The target is a YCII-related domain-containing protein from the Terrabacteria group.

Target sequence: MNQWLYRFTPGPRPELARGEGWTEADELVAAAHGEYLREAAEDGTVIMAGRSQDGVGPAMVVFAAADEADARAFMEGDPFVSSGLFGAELHPYRVAFWSNPAE

Starting nanobody, numbered sequentially along the chain: QVQLVESGGGLVQAGGSLRLSCTASGRTSDIILWAWFRQAPGKEREFLATVFVKGGSTYYMDSVKGRFTISRDKGKNTVYLQMDSLKPEDTAVYYCTAATSVGSSDFYWGQGTQVTVSS

Co-folded model of the target and the binder:
């Protein structure tokens, strides 16, 4: 199974990335996005998902897919992307190191 | 603008089923998602389920997951909520909503349809 990364890029309302201007409908998209990634992390598809906390750094998802077509389908299925609130860029990726805390 | 009209509400016994419908008119080509909410007497409005036009993915709150199914009919600008295994606590006014890509505003709302589940 190959590894991939997508990072979110600004959508048509760039103020959303700063936490400004969110409507109730936008919040619903965010809730659906959270569940999409939570379920994918639980089944092992998503390796990590996170966002910078400084308002300028990246938000990104590292995940497994068999090929680029499957990876793109997963990225485009993310409600943030499918709704058009944000864009995204897909890259082949390699998790070189992983810290595993003791049981 | 988008206008939404719900139908299919009524009285049903616990364990029963109902299917709600919602039909949109107006500028429906800009709809990016449909959702169902409900409001029980004395309670705040509660989100239930959504379906995204692009890709057709769905999302459900835990309280209805497995019992309710949202679906849409692309050719008729209609969304449905199939409600199975109904419980008295499902008694509420059910609202159809939609959001559009234009203006990125909040939801358009239907007038609501009453669902009453008797014990």
């Amino acid at each position: 199974m190959n590894q991939w990364l997508y990072r979110f890029t600004p959508g048509p309302r760039p103020e959303l990335a700063r936490g400004e201007g969110w409507t109730e409908a936008d919040e619903l998209v965010a809730a659906a996005h959270g569940e999409y990634l939570r379920e994918a992390a639980e089944d092992g598809t998503v390796i990590m998902a996170g966002r910078s906390q400084d308002g300028v750094g990246p938000a990104m998802v590292v995940f497994a897919a068999a090929d680029e077509a499957d990876a793109r389908a997963f990225m485009e299925g993310d409600p943030f992307v499918s709704s058009g609130l944000f864009g995204a860029e897909l890259h082949p990726y390699r998790v070189a190191f992983w810290s595993n805390p003791a049981e | 603008q988008v206008q939404l009209v719900e139908s299919g509400g009524g009285l049903v016994q616990a364990g029963g089923s109902l299917r709600l419908s919602c039909t949109a008119s107006g500028r429906t080509s800009d709809i990016i998602l449909w959702a169902w909410f409900r409001q029980a007497p004395g309670k705040e409005r509660e989100f239930l389920a959504t379906v995204f036009v692009k890709g057709g993915s769905t999302y459900y709150m835990d309280s209805v997951k497995g019992r309710f199914t949202i679906s849409r009919d692309k050719g008729k600008n209609t969304v449905y909520l199939q409600m199975d295994s109904l419980k008295p606590e499902d008694t509420a006014v059910y609202y159809c909503t939609a959001a559009t890509s234009v203006g990125s505003s909040d939801f358009y709302w239907g007038q609501g349809t009453q669902v009453t589940v008797s014990s």

All structures and outcomes here are computed predictions rather than measurements.

The first mutant, A99L+D106E, is predicted to impair binding severely. In the starting CDR3, A99 only grazes target A25, while D106 lies against target E24 and hydrogen bonds to the backbone of E24 and A25. The mutant cannot be placed reliably on the target. Leucine may be too bulky, or the longer glutamate may miss those hydrogen bonds.

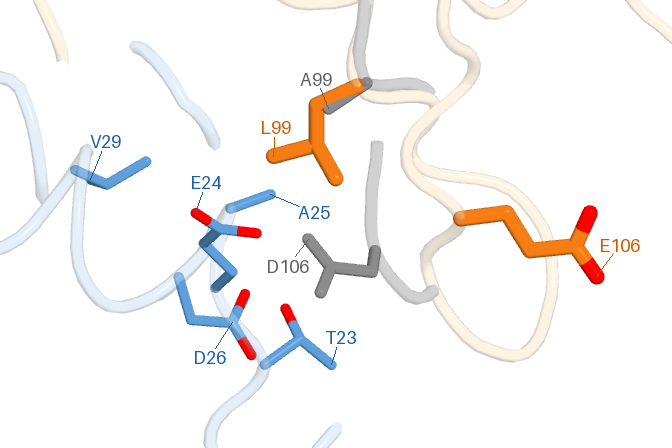
A99L+D106E is overlaid on the earlier pose near target E24 and A25, with old side chains gray, new ones orange and target residues blue. Here and below, any dashes link polar atoms that lie close in one sampled model; the text goes by what most predictions agree on, which may be fewer bonds.

L33I, in CDR1, ranks worse than the starting design. The original leucine makes only glancing contact with target L28 and V29, and isoleucine leaves the binding pose uncertain. Branching closer to the backbone may fit poorly here, though such light contacts explain little.

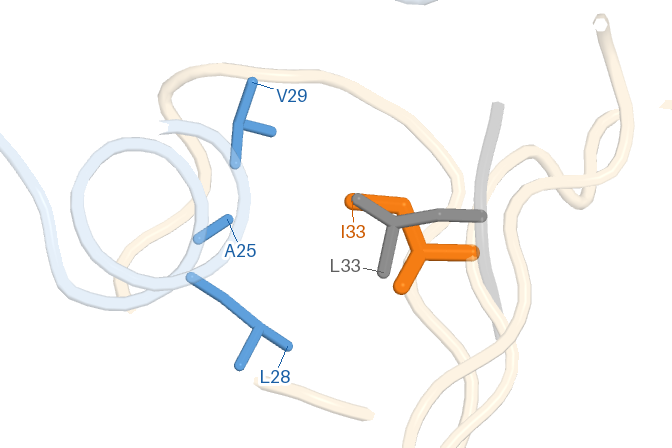
L33I is shown with target A25, L28 and V29.

By the model, I32R+D106K is far less likely to bind. I32 in CDR1 brushes target S83, and D106 bonds to the target backbone at E24 and A25. No dependable pose emerges for the mutant. Lysine might seem a natural partner for acidic E24, but it cannot accept hydrogen bonds as aspartate does. The arginine could equally be responsible.

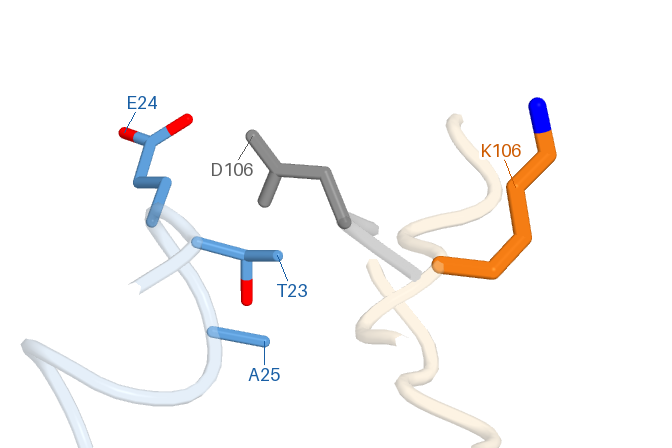
D106K is overlaid on the earlier pose beside target T23, E24 and A25.

A99V is predicted to boost binding greatly. Where alanine hardly reached target A25, valine rests against it. Its two extra methyl groups probably fill a small gap between CDR3 and the target helix, making a nonpolar contact with little added bulk. This mutant becomes the current lead.

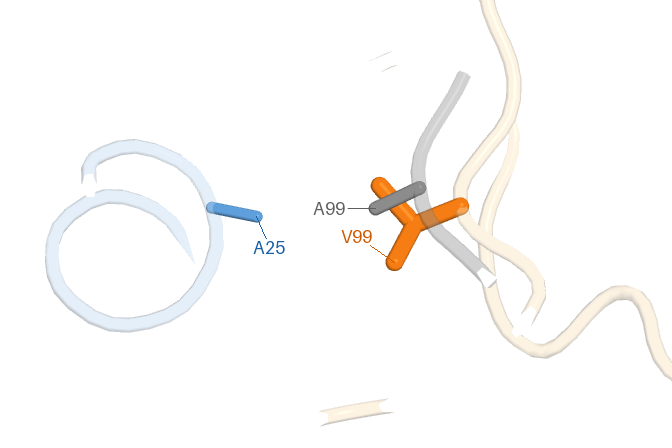
A99V is shown next to target A25.

V99D+S105Q ranks far below the current lead. It removes the valine that meets target A25 and lengthens CDR3's S105, which skims target T23 and A25. The resulting complex is too uncertain to interpret. A carboxylate is a poor chemical match for an alanine methyl group, although the glutamine may also contribute.

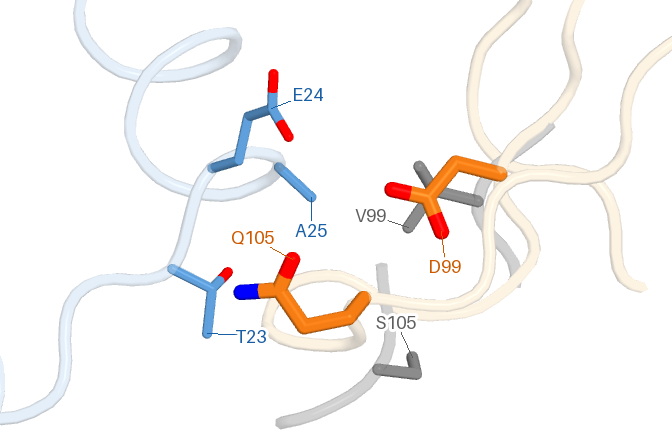
V99D+S105Q is shown near target T23, E24 and A25.

The CDR2 substitution S57I is predicted to diminish binding. Serine hydrogen bonds to the backbone of target G77 and touches P79. Isoleucine gives up that bond and contacts target A32, Y36 and P79. Elsewhere, binder L33 gains contact with target L28 and binder S105 with T23, but binder Y59 loses its hold on L28, A32 and E35. The isoleucine seems to win its place at the tyrosine's expense.

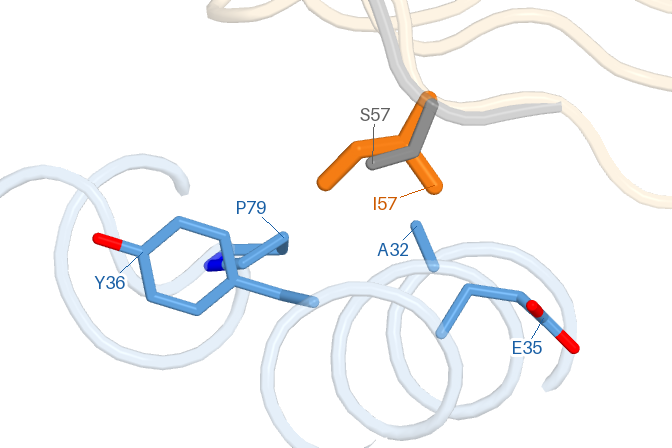
S57I is shown with target A32, E35, Y36 and P79, with the earlier binder laid onto the new pose.

With D106T, the model finds binding much less likely. In the current lead, the only notable feature of D106 is its closeness to the like-charged target E24. Threonine removes that apparent repulsion, yet the nanobody no longer settles into a clear pose. The contacts do not explain this; the position may matter for the shape of CDR3.

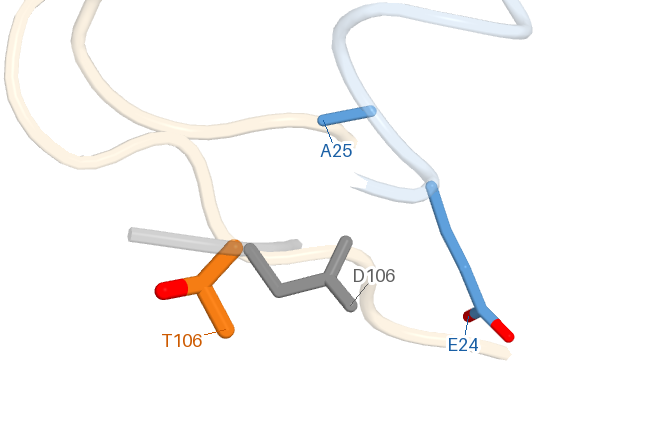
D106T is shown beside target E24 and A25.

V99G+D106E is predicted to impair binding sharply. Glycine strips away the side chain that meets target A25, while glutamate keeps the negative charge near target E24. The pose is unresolved. A lost nonpolar contact and a looser CDR3 are plausible causes, but the two substitutions cannot be judged separately.

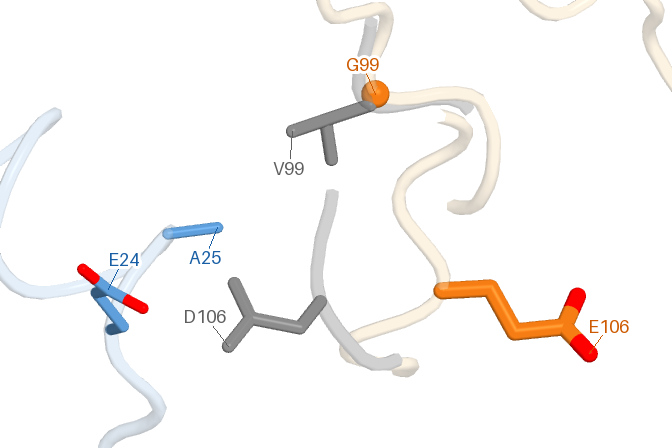
V99G+D106E is overlaid on the earlier pose near target E24 and A25.

F52Q+G55P, both in CDR2, ranks much worse. The ring of F52 spans target V29, A32, P79 and S83, and G55 passes lightly by target E76 and G77. The model finds no convincing placement for the mutant. Glutamine puts a polar group on a mostly nonpolar patch and proline restricts the loop's backbone, so either could be costly.

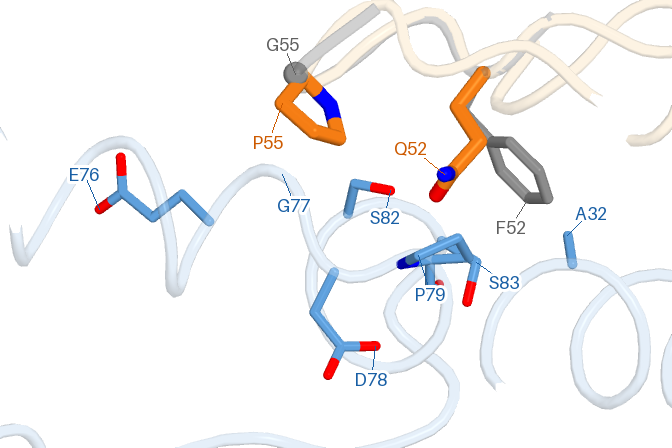
F52Q+G55P is overlaid on the earlier pose near target A32, E76, G77, P79 and S83.

A large drop in predicted binding follows F52L+Y59M. This replaces two CDR2 rings: F52, on the patch around target P79, and Y59, which lies along target L28, A31, A32 and E35. Both replacements are hydrophobic, yet the pose is unreliable. Hydrophobicity alone appears insufficient for at least one of these positions.

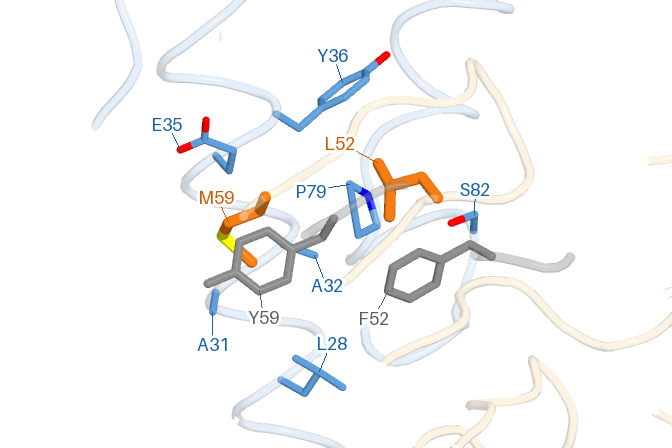
F52L+Y59M is shown with target L28, A31, A32, E35 and P79.

Y59Q+S104L is also far less likely to bind, by the model. S104 in CDR3 has no consistent target contact, whereas Y59 covers the helix from target L28 to E35. The mutant's position on the target is unclear. Losing the ring is the more obvious suspect, though the leucine is not tested alone.

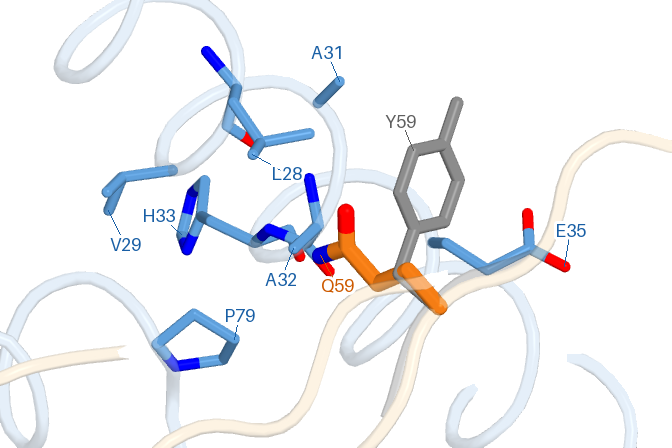
Y59Q is overlaid on the earlier pose beside target L28, A31, A32 and E35.

Y59I on its own is predicted to diminish binding greatly. The tyrosine's contacts with target L28, A31, A32 and E35 give way to an ill-defined complex. Together with the methionine and glutamine mutants, this suggests that the small alanines on this helix leave a shallow surface best covered by a broad, flat ring.

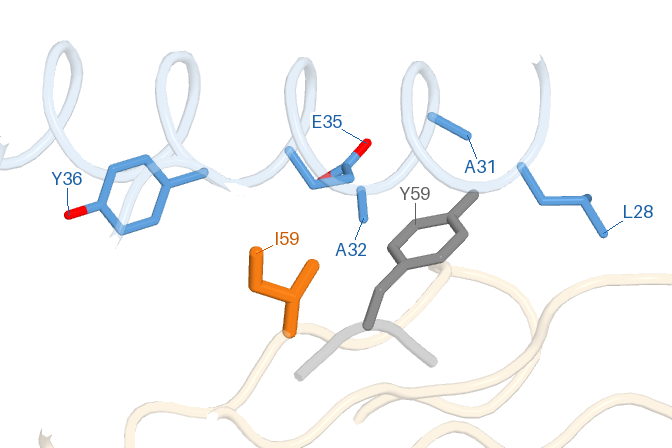
Y59I is shown with target L28, A31, A32 and E35.

V102Y, in CDR3, ranks far worse than the current lead. Valine has no persistent contact with the target, while tyrosine reaches target V29, A32, P79 and S83. These are the very residues that binder F52 covers in the lead, so the new ring may compete for an occupied patch or favor a different placement.

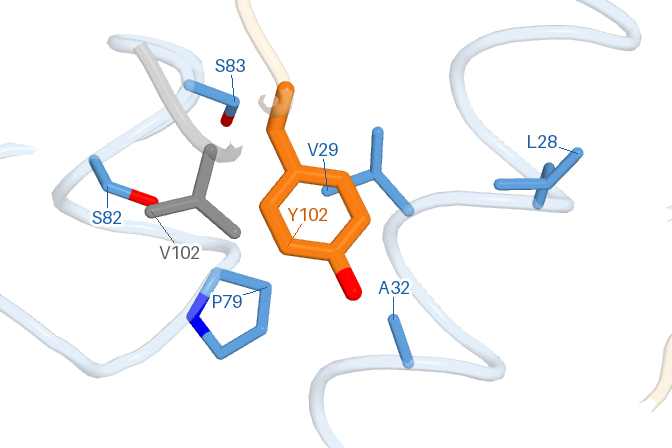
V102Y is shown with target V29, A32, P79 and S83, with the earlier binder laid onto the new pose.

The model rates G55K much less likely to bind. This CDR2 glycine only skirts target E76 and G77. Lysine could in principle pair with E76, but no trustworthy pose results. As the proline mutant also hints, the loop may need glycine's backbone freedom or its lack of bulk.

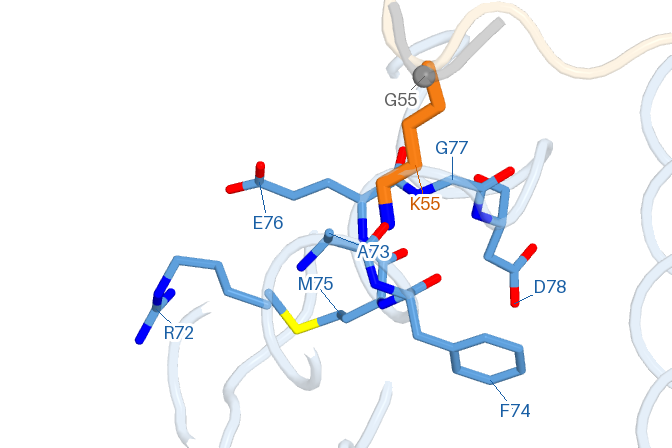
G55K is overlaid on the earlier pose near target E76, G77 and D78.

K54I+D106E is predicted to improve binding. In CDR2, isoleucine keeps both of the lysine's interactions with target S82, a backbone hydrogen bond and a close contact, so a positive charge seems unnecessary there. In CDR3, E106 has no lasting target contact, and the like-charge approach to target E24 disappears. Either change may supply the gain, and D106E is evidently tolerable in this setting despite its presence in earlier poor mutants. Both substitutions join A99V in the current lead.

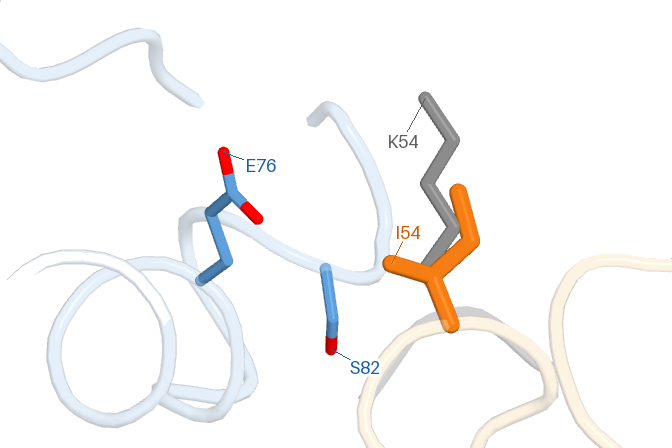
K54I is shown with target E76 and S82.

I54L+S57W ranks far worse than this new lead. In the lead's CDR2, I54 engages target S82 and S57 hydrogen bonds to the backbone of target G77. The mutant has no well-defined pose. Tryptophan may be too large for the space near binder Y59, although the leucine cannot be cleared.

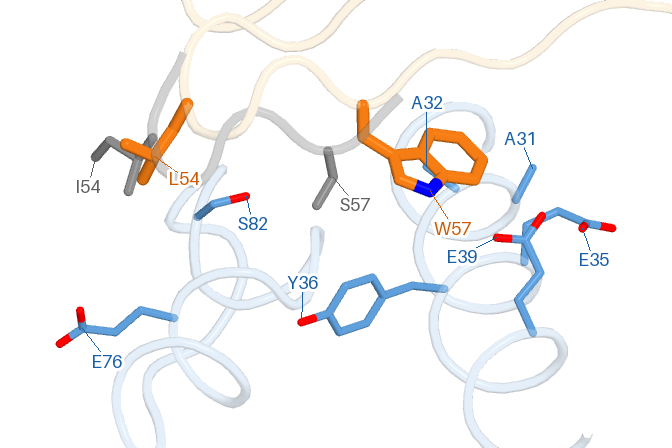
I54L+S57W is shown near target A32, E35, Y36, E76 and S82.

V102G+G103N leaves predicted binding about the same. In the current lead, V102 makes a backbone hydrogen bond with target R13, which G103 only grazes. In the mutant these roles swap: N103 makes the backbone bond and G102 the faint contact. One bond seems to stand in for the other, and neither substitution is kept.

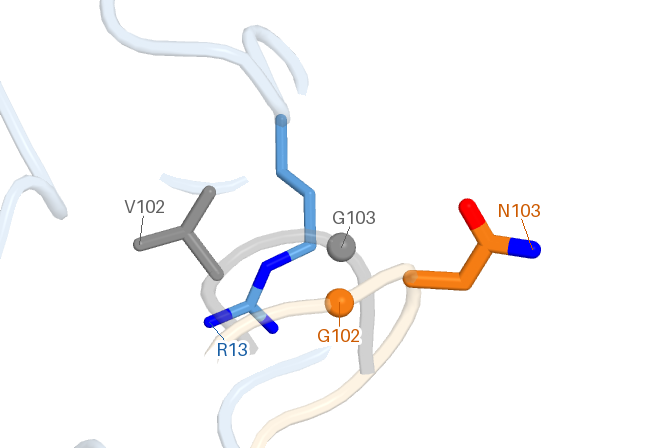
V102G+G103N is shown with target R13, with the earlier binder laid onto the new pose.

S57V is predicted to boost binding. Valine trades the serine's hydrogen bond to target G77 for close contact with target Y36 and G77. Binder Y59 keeps its contacts, unlike with isoleucine in an earlier lead. The site therefore seems to suit a small nonpolar group, with little room for anything longer. S57V is carried into the current lead.

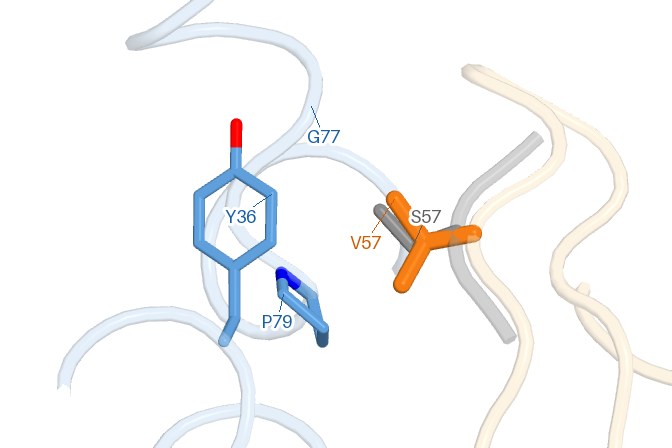
S57V is shown with target Y36, G77 and P79.

F107L, in CDR3, is predicted to impair binding heavily. Phenylalanine lies across target E24, A25 and L28, whereas leucine reaches only E24. Binder T50 and Y59 also lose contact with target L28, and binder S105 loses its hydrogen bond to target R13. The ring probably anchors the start of the helix and so helps hold other contacts in place.

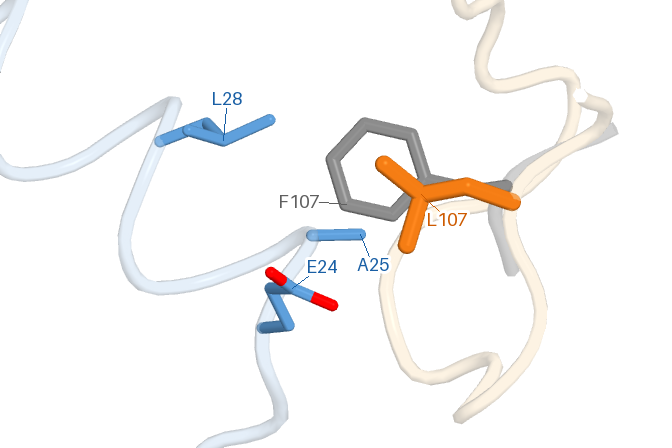
F107L is shown with target E24, A25 and L28.

The best design overall carries K54I+S57V+A99V+D106E. It ranks far better than the start, and its predicted interface is confident.

Final sequence: QVQLVESGGGLVQAGGSLRLSCTASGRTSDIILWAWFRQAPGKEREFLATVFVIGGVTYYMDSVKGRFTISRDKGKNTVYLQMDSLKPEDTAVYYCTAVTSVGSSEFYWGQGTQVTVSS

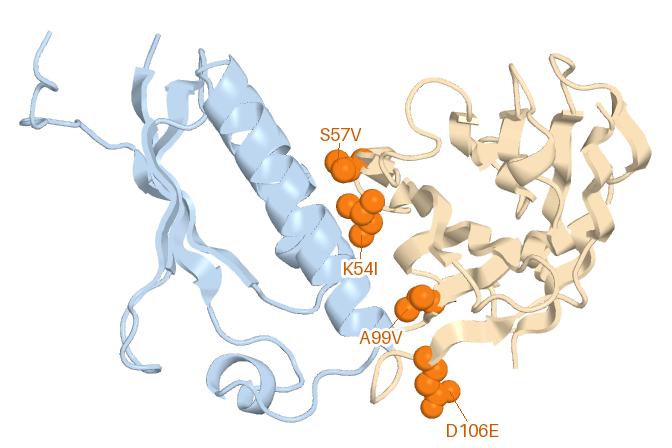
The final complex is shown with the target in pale blue, the binder in pale orange and the side chains that differ from the start as orange spheres.

The predictions favor a binder that covers the target helix from E24 to Y36, and the neighboring P79 to S83, with aromatic rings. Binder F107 covers E24, A25 and L28, and binder Y59 covers L28, A31, A32 and E35; each has a single substitution supporting its importance. Binder F52 bridges V29, A32, P79 and S83, though it is replaced only in double mutants. Target L28 is the hub, also met by binder L33, F47 and T50.

Around these rings, the model prefers compact nonpolar side chains: valine at binder position 99 against target A25, and valine at 57 against Y36 and G77. Isoleucine at 54 is accommodated beside target S82. Polar contacts complete the modelled interface, with framework K65 forming salt bridges to target E35 and E39, and binder S105 hydrogen bonding to target R13, D26 and T23. Every lead keeps an acidic residue at binder position 106, even though the final glutamate makes no regular target contact.

The predictions argue against replacing the rings with aliphatic or polar residues, going larger than valine at 57, or giving up G55 or L33. They also disfavor threonine at 106 and a second ring, at 102, on the patch that F52 already covers.